Researcher: How does an antibody grip a surface where greasy side chains lie among charged groups and exposed backbone? That is the problem posed by this site on a cupin type-2 domain-containing protein from Pseudomonadota.

The target: MPGPGETSLAIYDFPPDTVMQNPTDVGQMIEELGGALPGLFECFEPDHPGMHTTPTIDYGILLQGELWLELDNGEQKLIRPGEIVIQRGTRHAWRNKSDQIARALFVMIGMKRD

The starting antibody Fv: VH: QVQLQESGPGLVKPSETLSLTCTVSGGSLSNNLYFWGWIRQPPGKGLEWIGSIYNGRSTFYNPSLKSRVTISVDTSKNQFSLKMNSMTAADTAVYYCAREFLHLIFGPSLFISLSIDYWGQGTLVTVSS VL: QSALTQPPSVSGAPGQRVAISCTGSSAFTDGGNYIHWYQQLPRTAPKLLIYGFNQRPSGVPDRFSGSQSGTSASLVITGLQPEDEADYFCQSFDNSNKRLVFGTGTKVTVL

Here is the predicted structure of the unmutated complex.
């Protein structure tokens, strides 16, 4: 996770939900890579697959495919390539209801607590 | 263009230590997009992952080999190395170094995958008296 | 120890379609499994052919395609050509066990 005022940039792949359909006690191998990854894994909710909250301002750009943004209240919005989404520390999930990979770029900016 | 080149002995005596080096040209080992790994292939057989290193310090090893394998990096020479102790005839294989692209994957949680987008040419290591 | 299972061999005449399966338990494909495919021509290093189950690197002909569902993936070659005679390996990353896993390999023979 970027510290306050620091930034990170990454491209994420979102395979179809049907490819991802075997939720498991997937080891928290990502925790062992935590120093190597941006610490995003720890922000995912174990009881609500895909739902996460980060202490960041996120600028997301969909590059390929389509994604549904699921909000805290269960509301969903379709995002298409070229559309920009800004998240300000919100609880949300990304859903891929298509049969193709979606790909998005995120710039994350660490939020100061106060 | 990135190139990977293995170097080291082609012949190792039983019980001795194998030491191989991979020299990376056209790219930098100091890049958080990539893991750097070693894979081997016994003659006429399939591929076996030996281990990988990320960011110069996070190492991951095949559990069947973990007790006798060490992977390390020399960033000043843009090289990474494999040491494998207690070699036996069963370790005779072509050894490849590899660049492994890190894929970040969103699903029920955050996951990763690694694809090998560049392979070295391979070096045959024979274990014989 | 878990592995990705492939048929040992498949064959086809020039112009035909062949398919190579790659199957594993959910522990191999667990939690966001991407299946990658490599082509290994005789006496050469493997080469990345398909990544992210269906993405082709630049320079790979569109007669190669991939798909994936559940614990199974498939590589399809349409319009089979003599130069496709090679060994093909699938590969995944096992997030639970922090390891890179190769399939057992498939020899494609062009008749």
């Amino acid at each position: 996770m970027p510290g306050p005022g620091e930034t990170s940039l990454a491209i994420y792949d979102f395979p179809p939900d049907t490819v991802m359909q075997n939720p498991t006690d997937v080891g928290q191998m990502i925790e062992e890579l935590g120093g190597a990854l941006p610490g995003l894994f720890e922000c995912f909710e174990p009881d609500h697959p895909g739902m996460h909250t980060t202490p960041t301002i996120d600028y997301g750009i969909l590059l390929q495919g389509e994604l549904w943004l699921e909000l805290d209240n269960g509301e969903q919005k379709l995002i298409r390539p070229g559309e920009i989404v800004i998240q300000r520390g919100t609880r949300h999930a990304w859903r891929n209801k298509s049969d193709q990979i979606a790909r998005a770029l995120f710039v994350m900016i660490g939020m100061k607590r106060d | 263009q990135v190139q990977l080149q293995e170097s080291g002995p082609g012949l190792v005596k039983p019980s001795e230590t194998l030491s191989l080096t991979c020299t990376v040209s056209g790219g930098s080992l100091s890049n958080n997009l990539y893991f750097w790994g070693w894979i081997r292939q016994p003659p006429g057989k399939g591929l076996e992952w030996i281990g990988s290193i990320y960011n110069g310090r996070s190492t991951f090893y095949n559990p069947s080999l973990k007790s006798r394998v060490t992977i390390s990096v020399d960033t000043s020479k843009n090289q990474f190395s494999l040491k494998m102790n207690s070699m036996t005839a069963a370790d005779t294989a072509v050894y490849y170094c590899a660049r492994e692209f890190l894929h970040l994957i969103f699903g029920p949680s955050l996951f990763i995958s690694l694809s090998i987008d560049y392979w070295g040419q391979g070096t045959l290591v024979t274990v014989s008296s | 120890q878990s592995a990705l299972t492939q048929p040992p061999s498949v064959s086809g005449a020039p112009g035909q379609r062949v398919a190579i399966s790659c199957t594993g338990s959910s522990a191999f494909t667990d939690g966001g499994n991407y299946i990658h495919w490599y082509q290994q021509l005789p006496r050469t290093a493997p080469k990345l052919l398909i990544y992210g189950f269906n993405q082709r690197p630049s320079g790979v002909p569109d007669r190669f395609s991939g798909s994936q569902s559940g614990t199974s993936a498939s590589l399809v070659i349409t319009g089979l050509q003599p130069e496709d005679e090679a060994d093909y390996f699938c590969q995944s990353f096992d997030n639970s066990n922090k390891r890179l896993v190769f399939g057992t390999g498939t020899k494609v023979t062009v008749l």

Modeller: Every structure and effect here is a prediction, and none comes from a binding measurement. Numbering runs sequentially along each chain. Each mutant is compared with the reference, the best design up to that point.

Researcher: Take heavy-chain N32→R with light-chain K98→N. N32 has no steady contact, while K98 lies against target M29 and forms a salt bridge with E32.

Modeller: The mutant scores above the start and becomes the reference. R32 hydrogen-bonds to the backbone of target L33, and N98 keeps the M29 contact. Arginine's reach may help, though either mutation could be responsible.

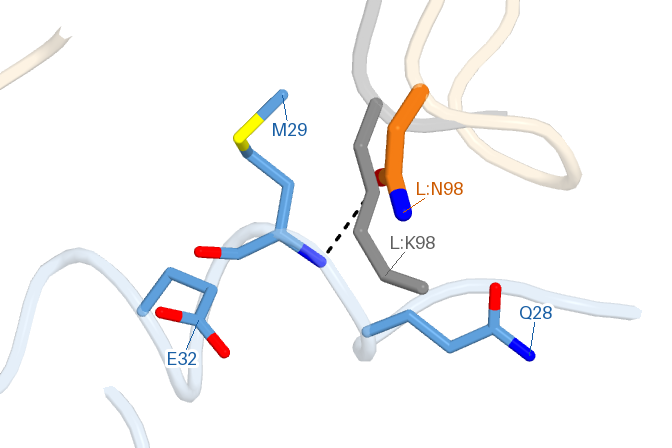
Light-chain K98→N near target Q28, M29 and E32, with the old side chain gray, the new one orange and the target blue. Only one of the repeated predictions is pictured each time, with dashes for its possible hydrogen bonds; some don't hold up in repeat predictions, and the text doesn't count them.

Researcher: What about heavy-chain S58→G and F106→G with light-chain N98→L? S58 hydrogen-bonds to target E32, and N98 touches M29. F106, in CDR-H3, sits among target Y12, F14, L40, F44, H52 and W94.

Modeller: Together they are predicted to be harmful. The pose shifts, G58 loses the hydrogen bond, and L98 meets target L33. G106 keeps only its backbone bond to target D13, so an emptied aromatic pocket is a plausible cost.

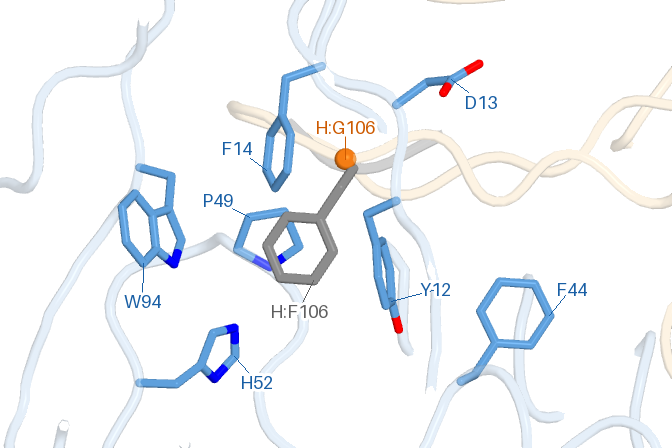
Heavy-chain F106→G amid target Y12, F14, F44, H52 and W94.

Researcher: And heavy-chain L104→E, P108→L and F111→M? L104 rests on target Y12 and L37, P108 on M20, N22 and P49, and F111 on M20, P23 and V26.

Modeller: This scores far below the reference. No reliable pose emerges, so the new contacts are unknown. Burying a carboxylate in leucine's oily place could be costly, but that is only an inference.

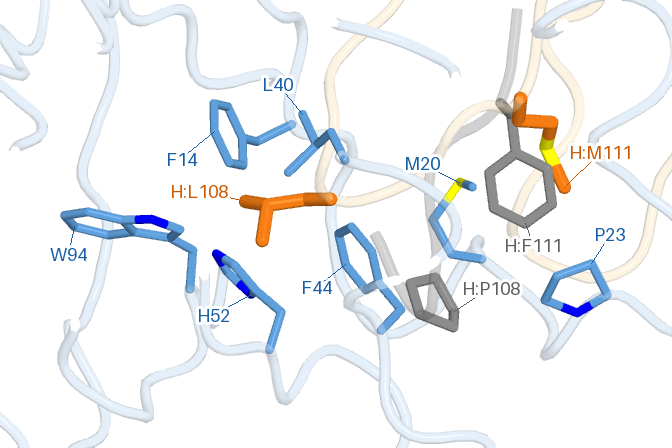
Heavy-chain P108→L and F111→M laid onto the reference pose, near target M20, P23 and F44.

Researcher: Suppose heavy-chain F106→M, in that aromatic pocket, comes with L110→V. L110 contacts target Y12, I30, L40, F41 and F44.

Modeller: The pair is predicted to be helpful and is carried forward. M106 retains target Y12, F14, F44 and the D13 backbone bond, while V110 meets L37, L40, F41 and F44. Slimmer nonpolar side chains may fit these adjoining spaces more comfortably.

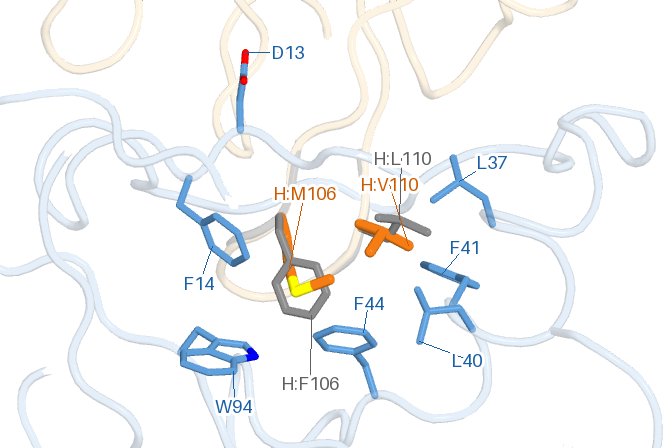
Heavy-chain F106→M and L110→V beside target F14, L37, L40, F41 and F44.

Researcher: How about heavy-chain R32→N and M106→N? R32 now only grazes target L33 and G34, and M106 lies against Y12, F14 and F44.

Modeller: The mutant scores far below the reference. N32 makes only glancing contact. N106 keeps target F14 and the backbone bond but loses Y12 and F44. A polar amide probably suits this pocket poorly, although the reversal at 32 may contribute.

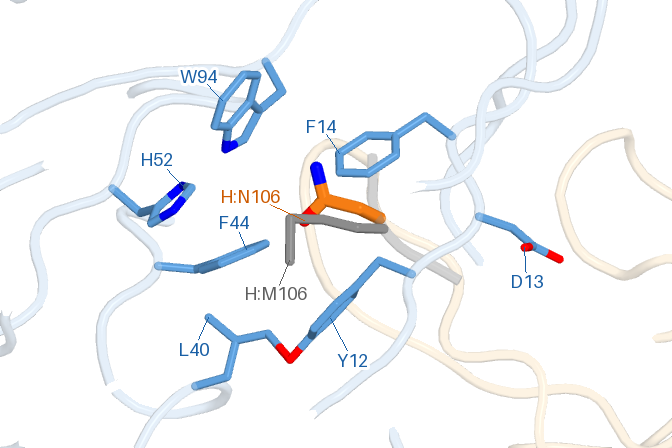
Heavy-chain M106→N among target Y12, D13, F14 and F44.

Researcher: Consider heavy-chain Y54→F with light-chain G32→A and N54→M. Y54 leans on target L33, G32 brushes P15, V19 and M20, and N54 skims Q100 and I101.

Modeller: They are predicted to be harmless but bring no gain, so the reference stays. F54 adds target E32, M54 settles against Q100 and I101, and A32 has no steady partner. Extra contact here does not evidently pay.

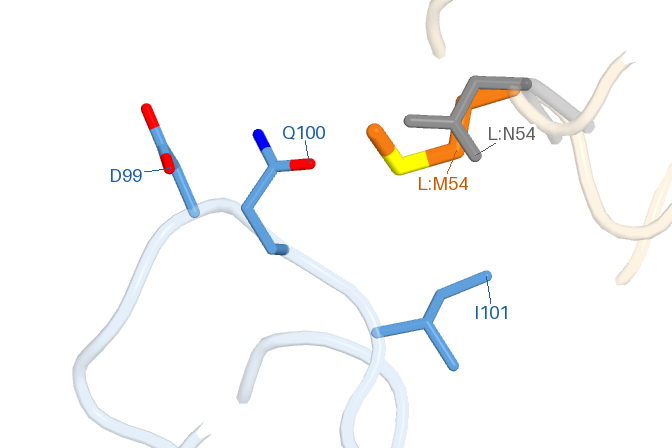
Light-chain N54→M beside target D99, Q100 and I101.

Researcher: What of heavy-chain V110→I with light-chain S96→K? V110 sits on target L37, L40, F41 and F44, and S96 hydrogen-bonds to the D25 backbone.

Modeller: It scores level with the reference and is not kept. I110 trades target F41 for I30, and K96 trades its hydrogen bond for contact with M29. The hydrophobic patch seems to accept either branched side chain.

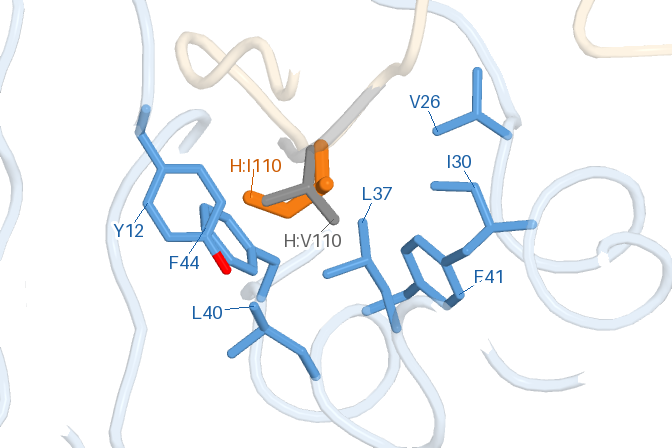
Heavy-chain V110→I near target I30, L37, L40, F41 and F44.

Researcher: Take heavy-chain F101→P, P108→D and F111→W. F101 has no lasting contact. P108 touches target M20 and P23 and bonds to the G50 backbone, while F111 covers M20 and V26.

Modeller: This scores above the reference and replaces it. D108 keeps the backbone bond, touches target Q21 and P49, and forms a salt bridge with R95. W111 lies over M20 and P23, and P101 stays off the target. Charge pairing is an attractive explanation, but the broader ring or a stiffer loop could also matter.

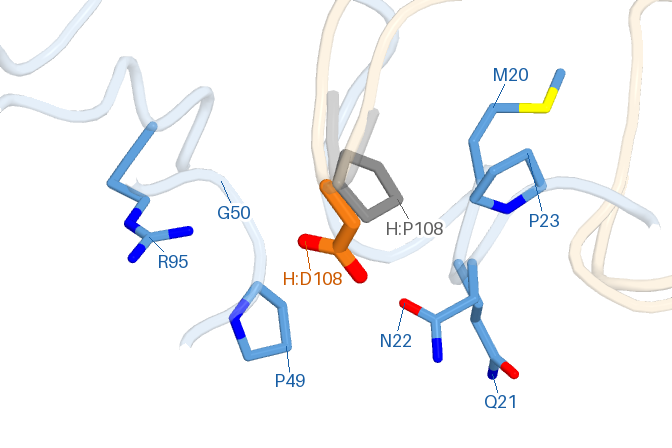
Heavy-chain P108→D near target Q21, P49, G50 and R95.

Researcher: And heavy-chain R57→V with light-chain Y34→N? R57 forms a salt bridge with target E32. Y34 hydrogen-bonds to D13 and rests on P15, M20 and I101.

Modeller: The prediction is that they are harmful. Neither replacement holds a steady contact, though light-chain N33 picks up a hydrogen bond to target D13. That apparently cannot make up for the lost charge pair and ring.

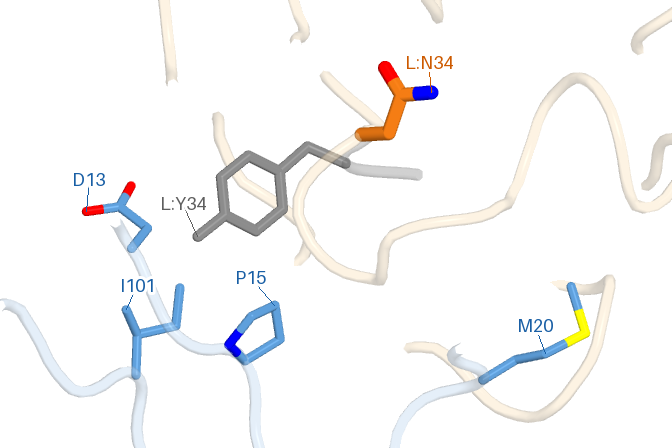
Light-chain Y34→N near target D13, P15, M20 and I101.

Researcher: What happens with heavy-chain S109→G and light-chain Q55→L? S109 touches target P23, and Q55 touches I101.

Modeller: The mutant scores below the reference. L55 still meets target I101, but G109 leaves P23 and only grazes F44. Light-chain contacts with V19 and M20 also rearrange. Glycine may loosen the loop, though the contacts give no clear cause.

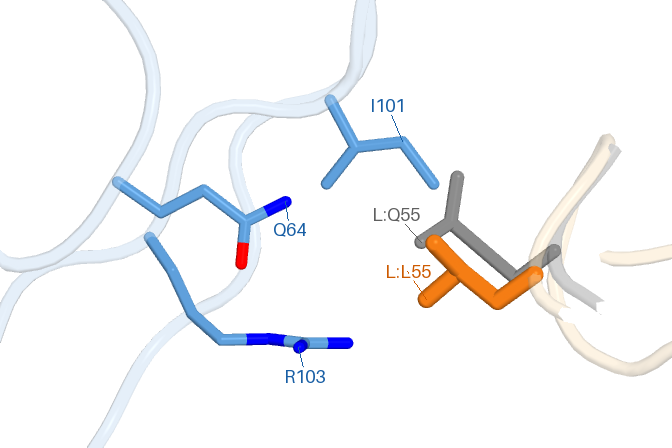
Light-chain Q55→L near target Q64, I101 and R103.

Researcher: Consider heavy-chain D108→L and V110→R. D108 pairs with target R95, and V110 nestles among Y12, L37, L40, F41 and F44.

Modeller: These are predicted to be very harmful. The pose shifts, L108 lies against target D17, M20 and P49 without the salt bridge or G50 bond, and R110 retains only F41. Removing a paired charge while pushing another into an oily patch probably explains it.

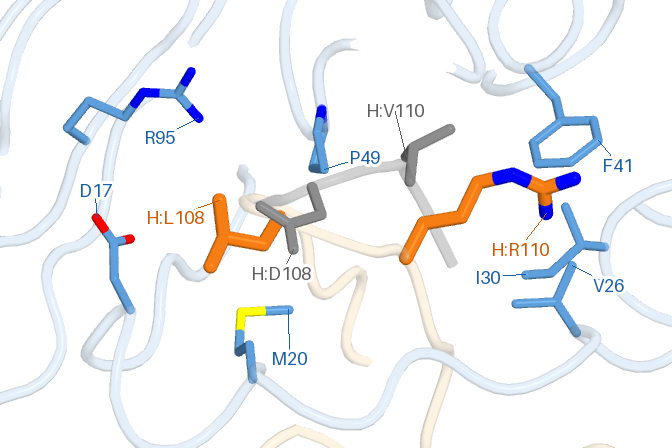
Heavy-chain D108→L and V110→R near target M20, F41, P49 and R95.

Researcher: How does heavy-chain R57→Q fare with light-chain F53→G? R57 pairs with target E32, and F53 covers P16, V19 and I101.

Modeller: It scores far below the reference. Neither new residue keeps a steady hold on the target. Both mutants that replace R57 lose its salt bridge, but each also removes a light-chain ring, so the costs cannot be separated.

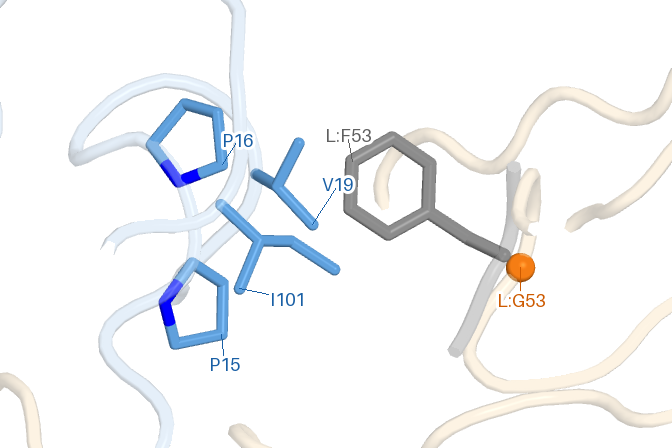
Light-chain F53→G near target P15, P16, V19 and I101.

Researcher: What about heavy-chain F35→N with light-chain D30→I? F35 rests on target I30 and L33, while D30 skims N22, P23 and T24.

Modeller: The pair is predicted to be harmless, and the reference stands. N35 barely reaches target L33, and I30 of the light chain has no steady contact. Light-chain Q55 gains a hydrogen bond to target R103, so the ring is either dispensable or compensated for.

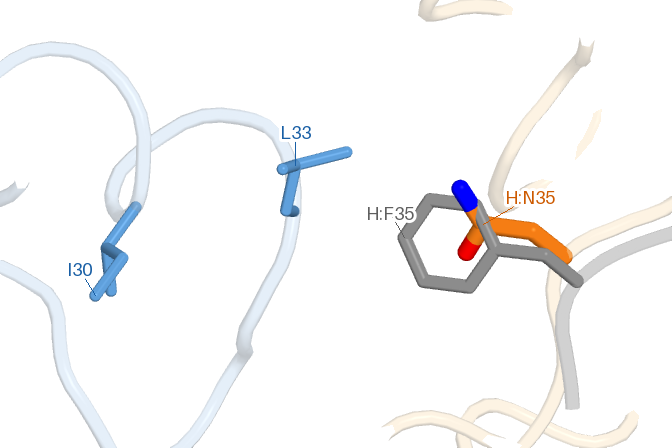
Heavy-chain F35→N beside target I30 and L33.

Researcher: And heavy-chain L102→Y with light-chain N98→D? L102 touches target L33, and N98 now hydrogen-bonds to the Q28 backbone.

Modeller: The mutant scores about even with the reference and is not retained. Y102 keeps target L33, while D98 contacts G27 and bonds to the backbone of Q28 and M29. Losses elsewhere, including the bond from light-chain S96 to target D25, may offset this.

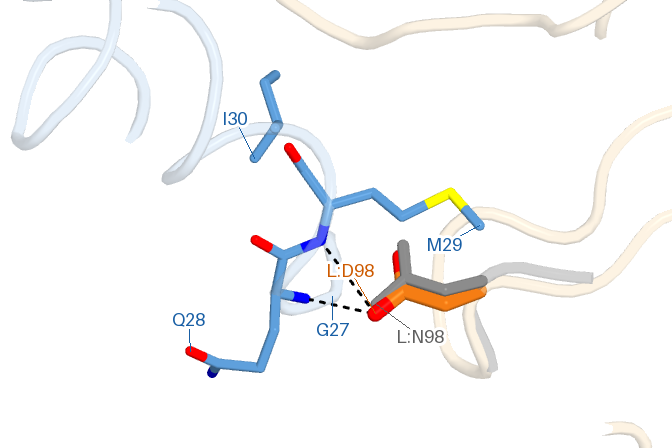
Light-chain N98→D beside target G27, Q28 and M29.

Researcher: Which design comes out best?

Modeller: The one carrying heavy-chain N32→R, F101→P, F106→M, P108→D, L110→V and F111→W with light-chain K98→N. It scores far above the start, with a confidently predicted interface.

Its sequence: VH: QVQLQESGPGLVKPSETLSLTCTVSGGSLSNRLYFWGWIRQPPGKGLEWIGSIYNGRSTFYNPSLKSRVTISVDTSKNQFSLKMNSMTAADTAVYYCAREPLHLIMGDSVWISLSIDYWGQGTLVTVSS VL: QSALTQPPSVSGAPGQRVAISCTGSSAFTDGGNYIHWYQQLPRTAPKLLIYGFNQRPSGVPDRFSGSQSGTSASLVITGLQPEDEADYFCQSFDNSNNRLVFGTGTKVTVL

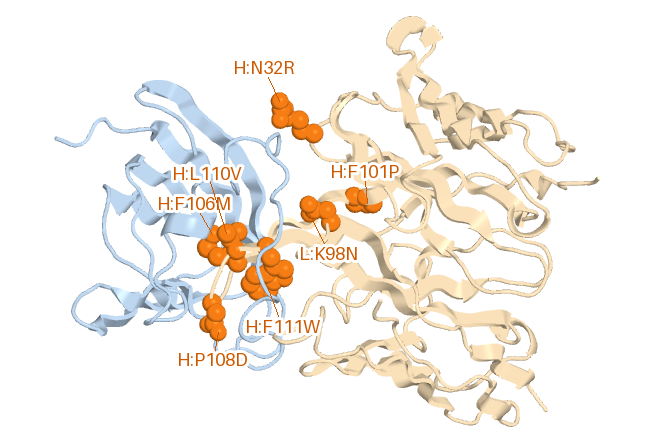
The final complex, with the target pale blue, the binder pale orange and side chains that differ from the start as orange spheres.

Researcher: So what does this target want from a binder?

Modeller: The predictions favor a CDR-H3 that bonds to the backbone of target D13 and G50 and fills the hydrophobic surface around Y12, F14, L37 and F44. On the heavy chain, that means leucine at 104, methionine at 106 and valine or isoleucine at 110. Aspartate at 108 faces target R95, tryptophan at 111 covers M20 and P23, and arginine at 57 pairs with E32. On the light chain, they favor the rings of Y34 and F53 around target P15, P16 and I101.

They disfavor stripping those rings, putting glycine at heavy-chain 106 or 109 or leucine at 108, and placing polar or charged groups at 104, 106 or 110. Since every mutant combines mutations, each preference for a single position remains an inference.